# Shaping a nanobody against the pyocin activator PrtN

A tryptophan, the bulkiest of the amino acids, sits on a helix near the amino terminus of the target, the pyocin activator protein PrtN from Chromobacteriaceae. The binder modelled against this helix was a 121-residue nanobody.

Target sequence: MSKTEWLLMARYQTPSIPLATVCEEHFGLTEHEANRAASRNKLPVPTYRVGESKRSPRHIHINDLAALIDRRHAEAQRSWRTSQV

Starting nanobody: QVQLVESGGGLVQAGGSLRLSCAASGFTGRIALVYWYRQAPGKEREWVAAIRTLLGSTRYADSVKGRFTISRDNAKNTVYLQMNSLKPEDTAVYYCNVYERDRARRLTEYWGQGTQVTVSA

All structures and outcomes here came from computation and remain untested by experiment. Residues are numbered sequentially along each chain, without an antibody numbering scheme. Each design was built on the current lead, the best design up to that point, and compared with it.

## Design 1: positions 35 and 54

Two binder replacements, tyrosine 35 to phenylalanine in CDR1 and leucine 54 to tyrosine in CDR2, increased predicted affinity over the starting nanobody. Both were carried forward.

Position 35 still lay against the target's Lys3, and position 54 against its Gln13, which the binder's Arg101 now also reached. This design alone could not show which replacement helped.

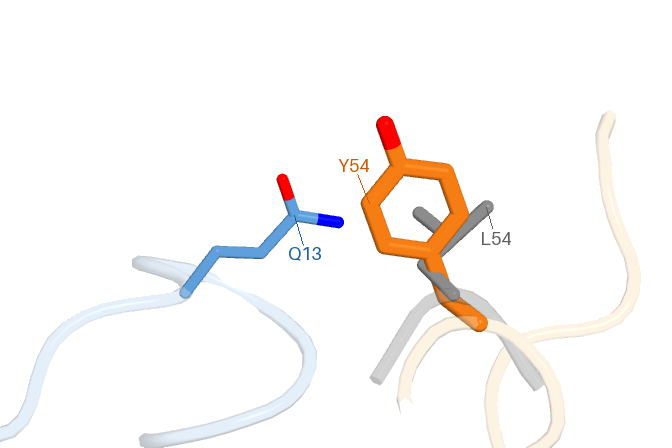
Leucine 54 to tyrosine beside target Gln13, with the old side chain gray, the new one orange and target residues blue. Here and below, any dashes link polar atoms that lie close in one sampled model; only those that persist from model to model count as bonds in the text.

## Design 2: position 52

The binder bearing arginine 52 to leucine, in CDR2, was predicted to engage the target more tightly, and became the current lead.

Leucine kept arginine's contacts with target Trp6 and Met9 and added Ala10. A nonpolar side chain probably suited this greasy patch better than a charged one. The gain came even though binder Tyr37 and Tyr99 lost hydrogen bonds to target Lys3.

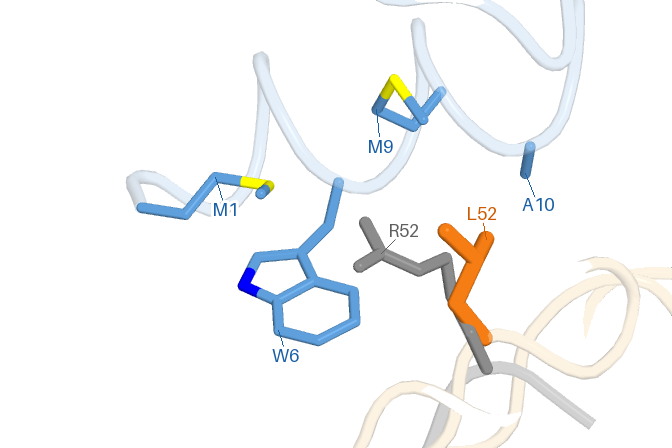
Arginine 52 to leucine, with target Met1, Trp6, Met9 and Ala10.

## Design 3: position 52

Modelling placed leucine 52 to tyrosine below the current lead.

Tyrosine touched the same three target residues and added a hydrogen bond to the backbone of Met9, so the contacts did not explain the decline. Its rigid ring may have fitted less comfortably.

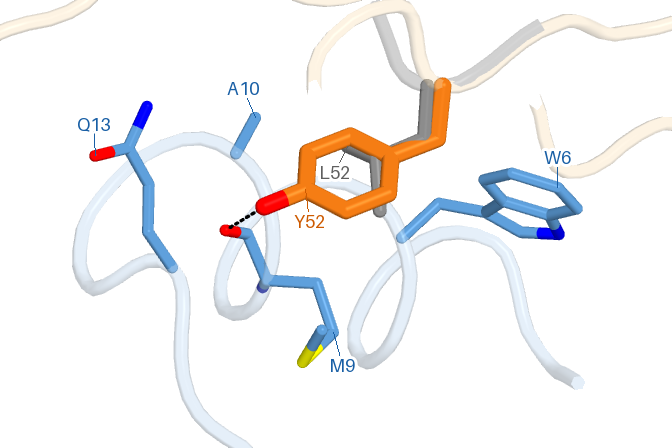
Leucine 52 to tyrosine, with target Trp6, Met9, Ala10 and Gln13.

## Design 4: positions 52 and 57

Combining leucine 52 to arginine with serine 57 to isoleucine, both in CDR2, decreased predicted affinity.

Arginine still met target Trp6, Met9 and Ala10, while isoleucine, like serine, only grazed Trp6. Design 2 made the returning charge a likely cause, but the two replacements were not separated.

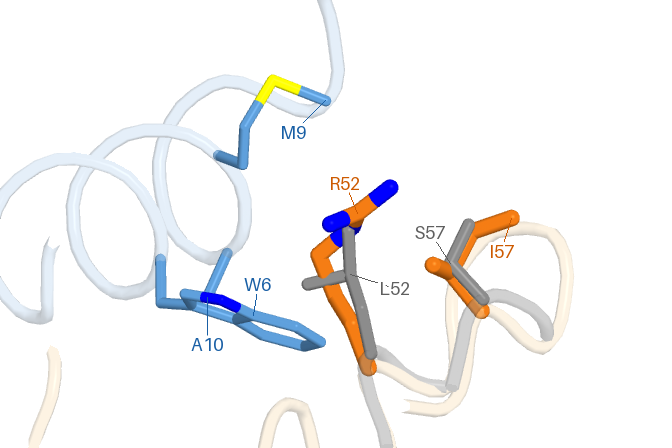
Leucine 52 to arginine and serine 57 to isoleucine, with target Trp6, Met9 and Ala10.

## Design 5: position 99

With tyrosine 99 to arginine in CDR3, the binder was expected to hold the target far less tightly than the current lead.

Arginine preserved the contact with target Leu7 but brought a positive charge close to Lys3, where repulsion was likely. A new hydrogen bond from binder Arg59 to the backbone of target Met1 did not compensate.

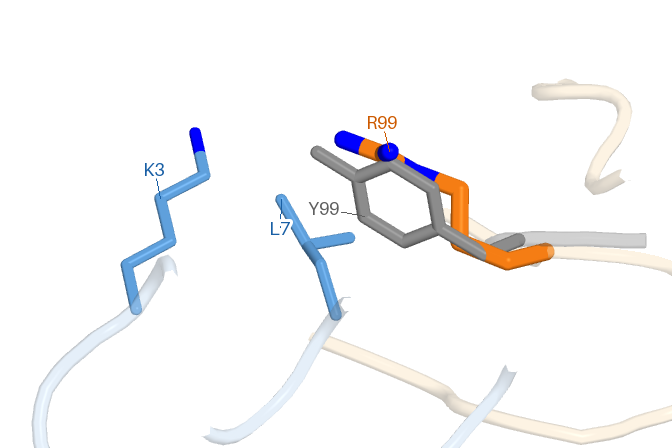
Tyrosine 99 to arginine, with target Lys3 and Leu7.

## Design 6: position 33

Leucine 33 to phenylalanine, in CDR1, fell far below the current lead in the predictions.

Leucine had nestled against target Trp6, Leu7 and Ala10. With phenylalanine, the complex could not be modelled reliably, so no new contacts could be assigned. The larger ring perhaps crowded this central position.

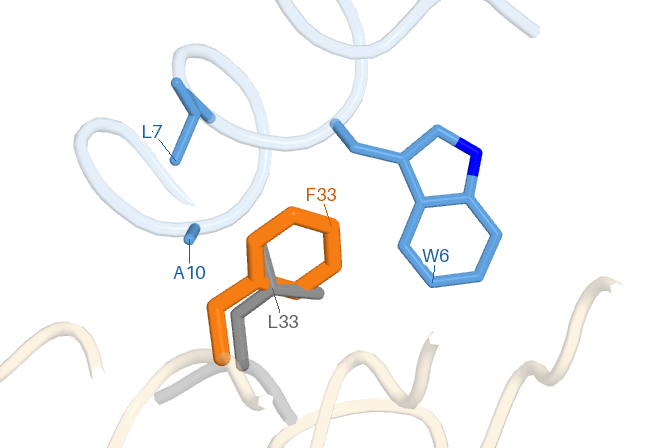
Leucine 33 to phenylalanine, with target Trp6, Leu7 and Ala10.

## Design 7: position 99

Changing tyrosine 99 to isoleucine lowered computed affinity.

Isoleucine still touched target Leu7, and binder Glu109 gained a salt bridge to Lys3, but binder Arg105 no longer rested against target Arg11. A smaller, branched side chain may have filled the space less well than a flat ring.

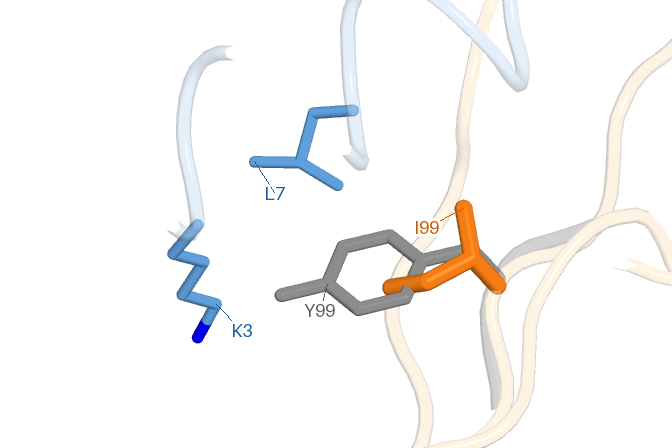
Tyrosine 99 to isoleucine, with target Lys3 and Leu7.

## Design 8: position 55

The binder carrying leucine 55 to proline, in CDR2, was predicted to bind about as tightly as the current lead, which was retained.

Both residues merely brushed target Met9. Tolerance of even a backbone-constraining proline suggested that this side chain contributed little.

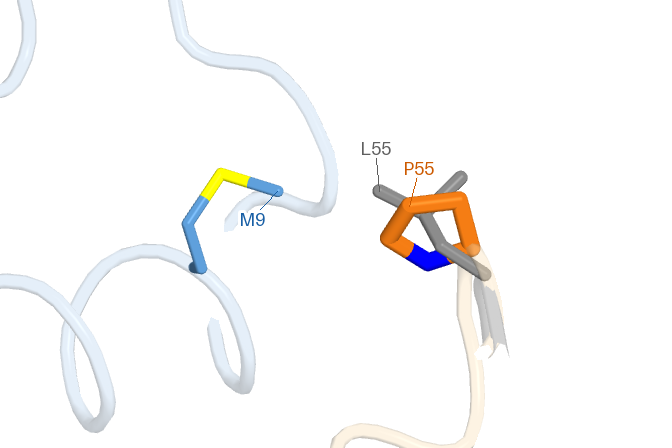
Leucine 55 to proline, with target Met9.

## Design 9: position 54

The model put tyrosine 54 to leucine roughly level with the current lead, and tyrosine stayed.

Leucine also lay against target Gln13, although binder Arg101 lost its contact there. This reversal hinted that Phe35 had supplied the gain in design 1, with the caveat that position 52 had since changed.

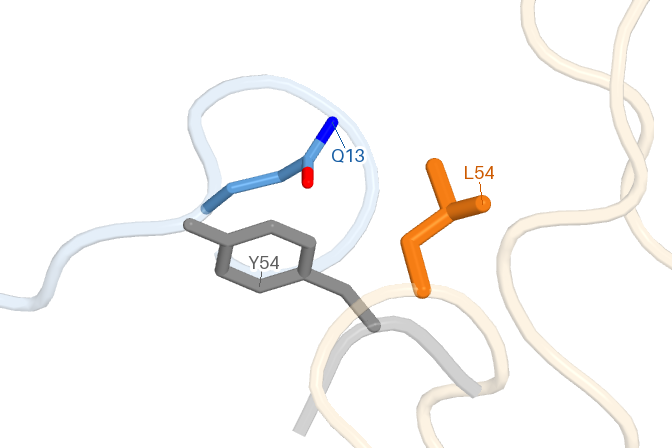
Tyrosine 54 to leucine, with target Gln13.

## Design 10: position 107

Replacement of leucine 107 to threonine, in CDR3, sharply decreased predicted affinity.

Leucine had spanned target Leu7, Ala10 and Arg11. Threonine reached only Arg11, and binder Arg105 lost its packing against that residue. The shorter, more polar side chain probably left a hydrophobic stretch of helix uncovered.

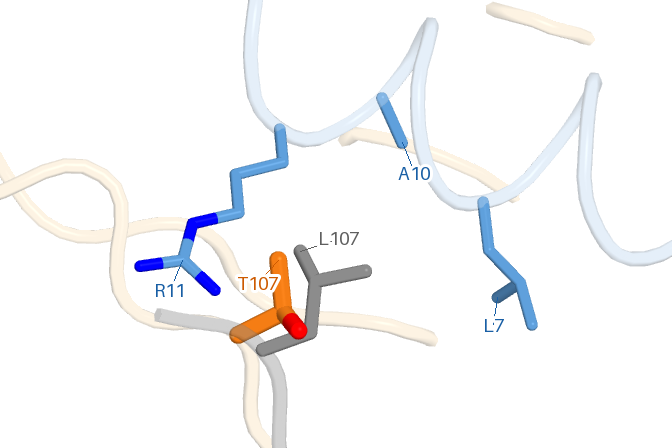
Leucine 107 to threonine, with target Leu7, Ala10 and Arg11.

## Design 11: position 107

With leucine 107 to isoleucine, the modelled binder engaged the target less tightly than the current lead.

Isoleucine kept target Ala10 and Arg11 but missed Leu7. Since the two isomers are similarly hydrophobic, shape seemed to matter: isoleucine, like threonine, branches next to the backbone, whereas leucine carries its bulk farther out.

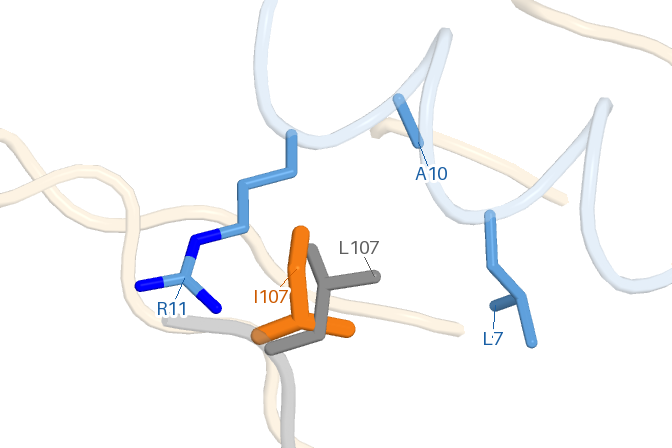
Leucine 107 to isoleucine, with target Leu7, Ala10 and Arg11.

## Design 12: position 101

Computation placed arginine 101 to glutamate, in CDR3, far below the current lead.

Arginine had hydrogen-bonded to the backbone of target Ala10 and Arg11 and leaned on Arg11 and Gln13. The glutamate variant yielded no trustworthy bound structure. Although opposite in charge to Arg11, glutamate cannot donate side-chain hydrogen bonds and may have been repelled by backbone carbonyls near the helix end.

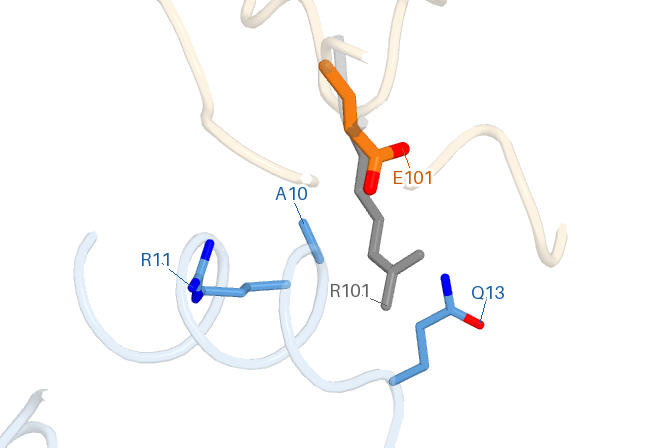
Arginine 101 to glutamate, with target Ala10, Arg11 and Gln13.

## Design 13: position 57

Changing serine 57 to valine raised predicted affinity, and this design became the current lead.

Valine, like serine, made only glancing contact with target Trp6, so the contacts offered no explanation. Its preference for an extended backbone might have steadied CDR2.

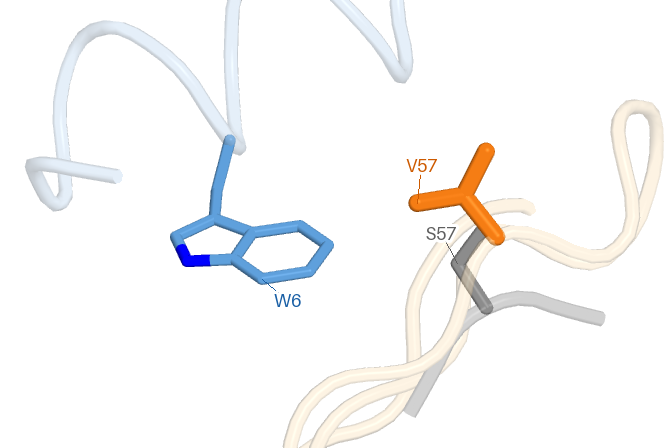
Serine 57 to valine, with target Trp6.

## Design 14: position 101

The binder bearing arginine 101 to asparagine was predicted to grip the target less tightly than the current lead.

Asparagine kept the hydrogen bonds to the backbone of target Ala10 and Arg11 but lost the packing on Arg11 and Gln13. Binder Arg105 also stopped packing against Arg11. Arginine's length thus appeared to matter alongside its hydrogen bonding.

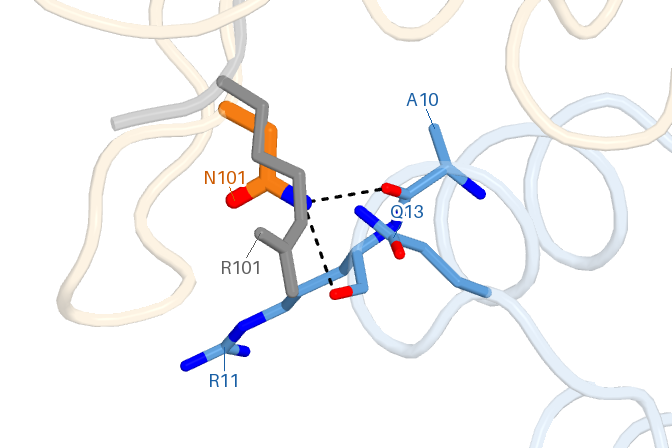
Arginine 101 to asparagine, with target Ala10, Arg11 and Gln13.

## Design 15: position 101

In the model, arginine 101 to proline came out below the current lead.

Proline, which has no hydrogen-bond donor, made no lasting contact with the target. Its penalty was nevertheless milder than glutamate's had been against the earlier lead, suggesting that negative charge cost more here than lost contacts alone.

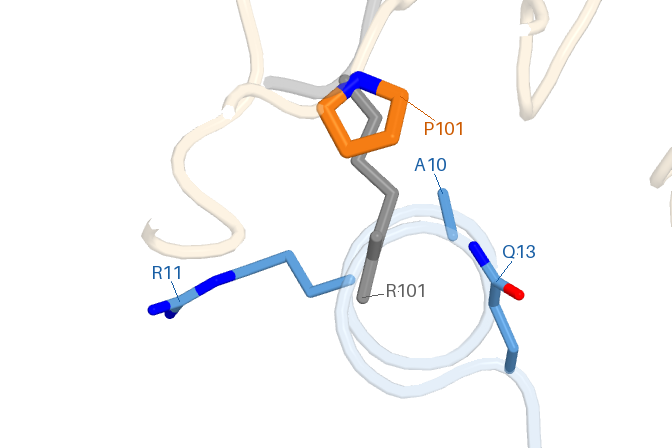
Arginine 101 to proline, with target Ala10, Arg11 and Gln13.

## Design 16: positions 52 and 99

Together, leucine 52 to valine and tyrosine 99 to serine reduced computed affinity.

Valine kept target Trp6 and Met9 but fell short of Ala10. In the current lead, Tyr99 packed against target Lys3 and Leu7 and again hydrogen-bonded to Lys3; serine only skimmed Leu7. Binder Glu109 gained a salt bridge to Lys3, but the design still declined, and either shortened side chain could have been responsible.

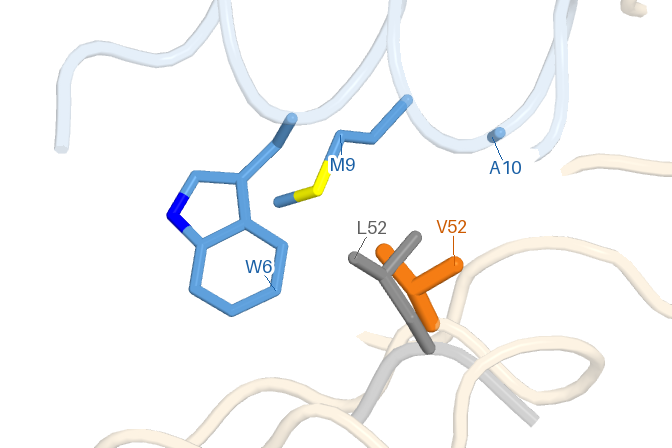
Leucine 52 to valine, with target Trp6, Met9 and Ala10.

## Design 17: position 99

With tyrosine 99 to phenylalanine, the binder was expected to engage the target about as tightly as the current lead, which remained in place.

Phenylalanine kept the contact with target Leu7 while giving up both the hydrogen bond and the packing with Lys3. Read alongside the other replacements here, this suggested that the aromatic ring mattered more than the hydroxyl.

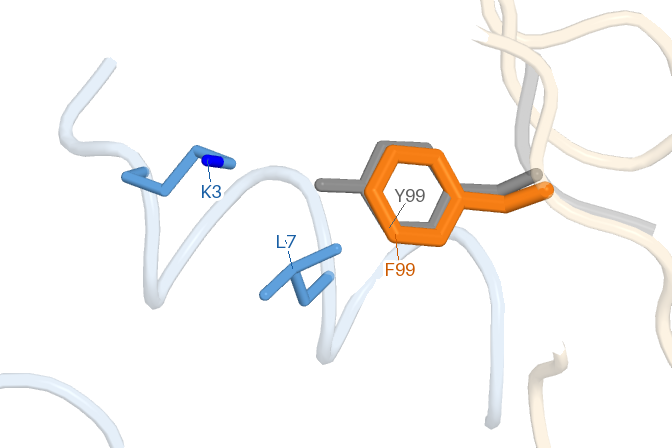
Tyrosine 99 to phenylalanine, with target Lys3 and Leu7.

## The final design and what the target favored

Design 13 was the best overall, with a confidently modelled interface and predicted binding far better than that of the starting nanobody. It carried Phe35, Leu52, Tyr54 and Val57.

Final nanobody: QVQLVESGGGLVQAGGSLRLSCAASGFTGRIALVFWYRQAPGKEREWVAAILTYLGVTRYADSVKGRFTISRDNAKNTVYLQMNSLKPEDTAVYYCNVYERDRARRLTEYWGQGTQVTVSA

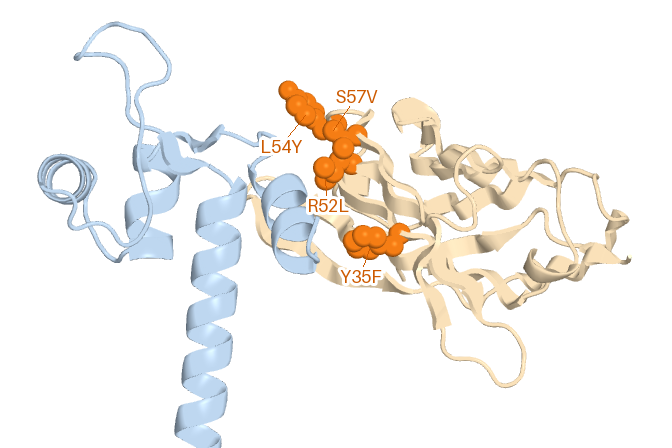
The final complex, with the target pale blue, the binder pale orange and side chains that differ from the start as orange spheres.

The predictions favored close, nonpolar coverage of the helix face formed by target Trp6, Leu7, Met9 and Ala10. Leucine was the preferred binder residue among those tried at positions 33, 52 and 107. An aromatic ring, either tyrosine or phenylalanine, suited position 99 beside target Leu7. Arginine suited position 101, probably because it combined hydrogen bonds to the target backbone with enough length to lie along Arg11.

At the margins, the model preferred valine to serine at binder position 57 and tentatively favored phenylalanine at 35, while positions 54 and 55 tolerated the alternatives tried. It disfavored rings at 33 and 52, side chains branching next to the backbone at 107, positive charge at 99 near target Lys3, and negative charge at 101. Added hydrogen bonds and salt bridges did not rescue the designs that gained them, so the predictions pointed to side-chain fit as the first priority.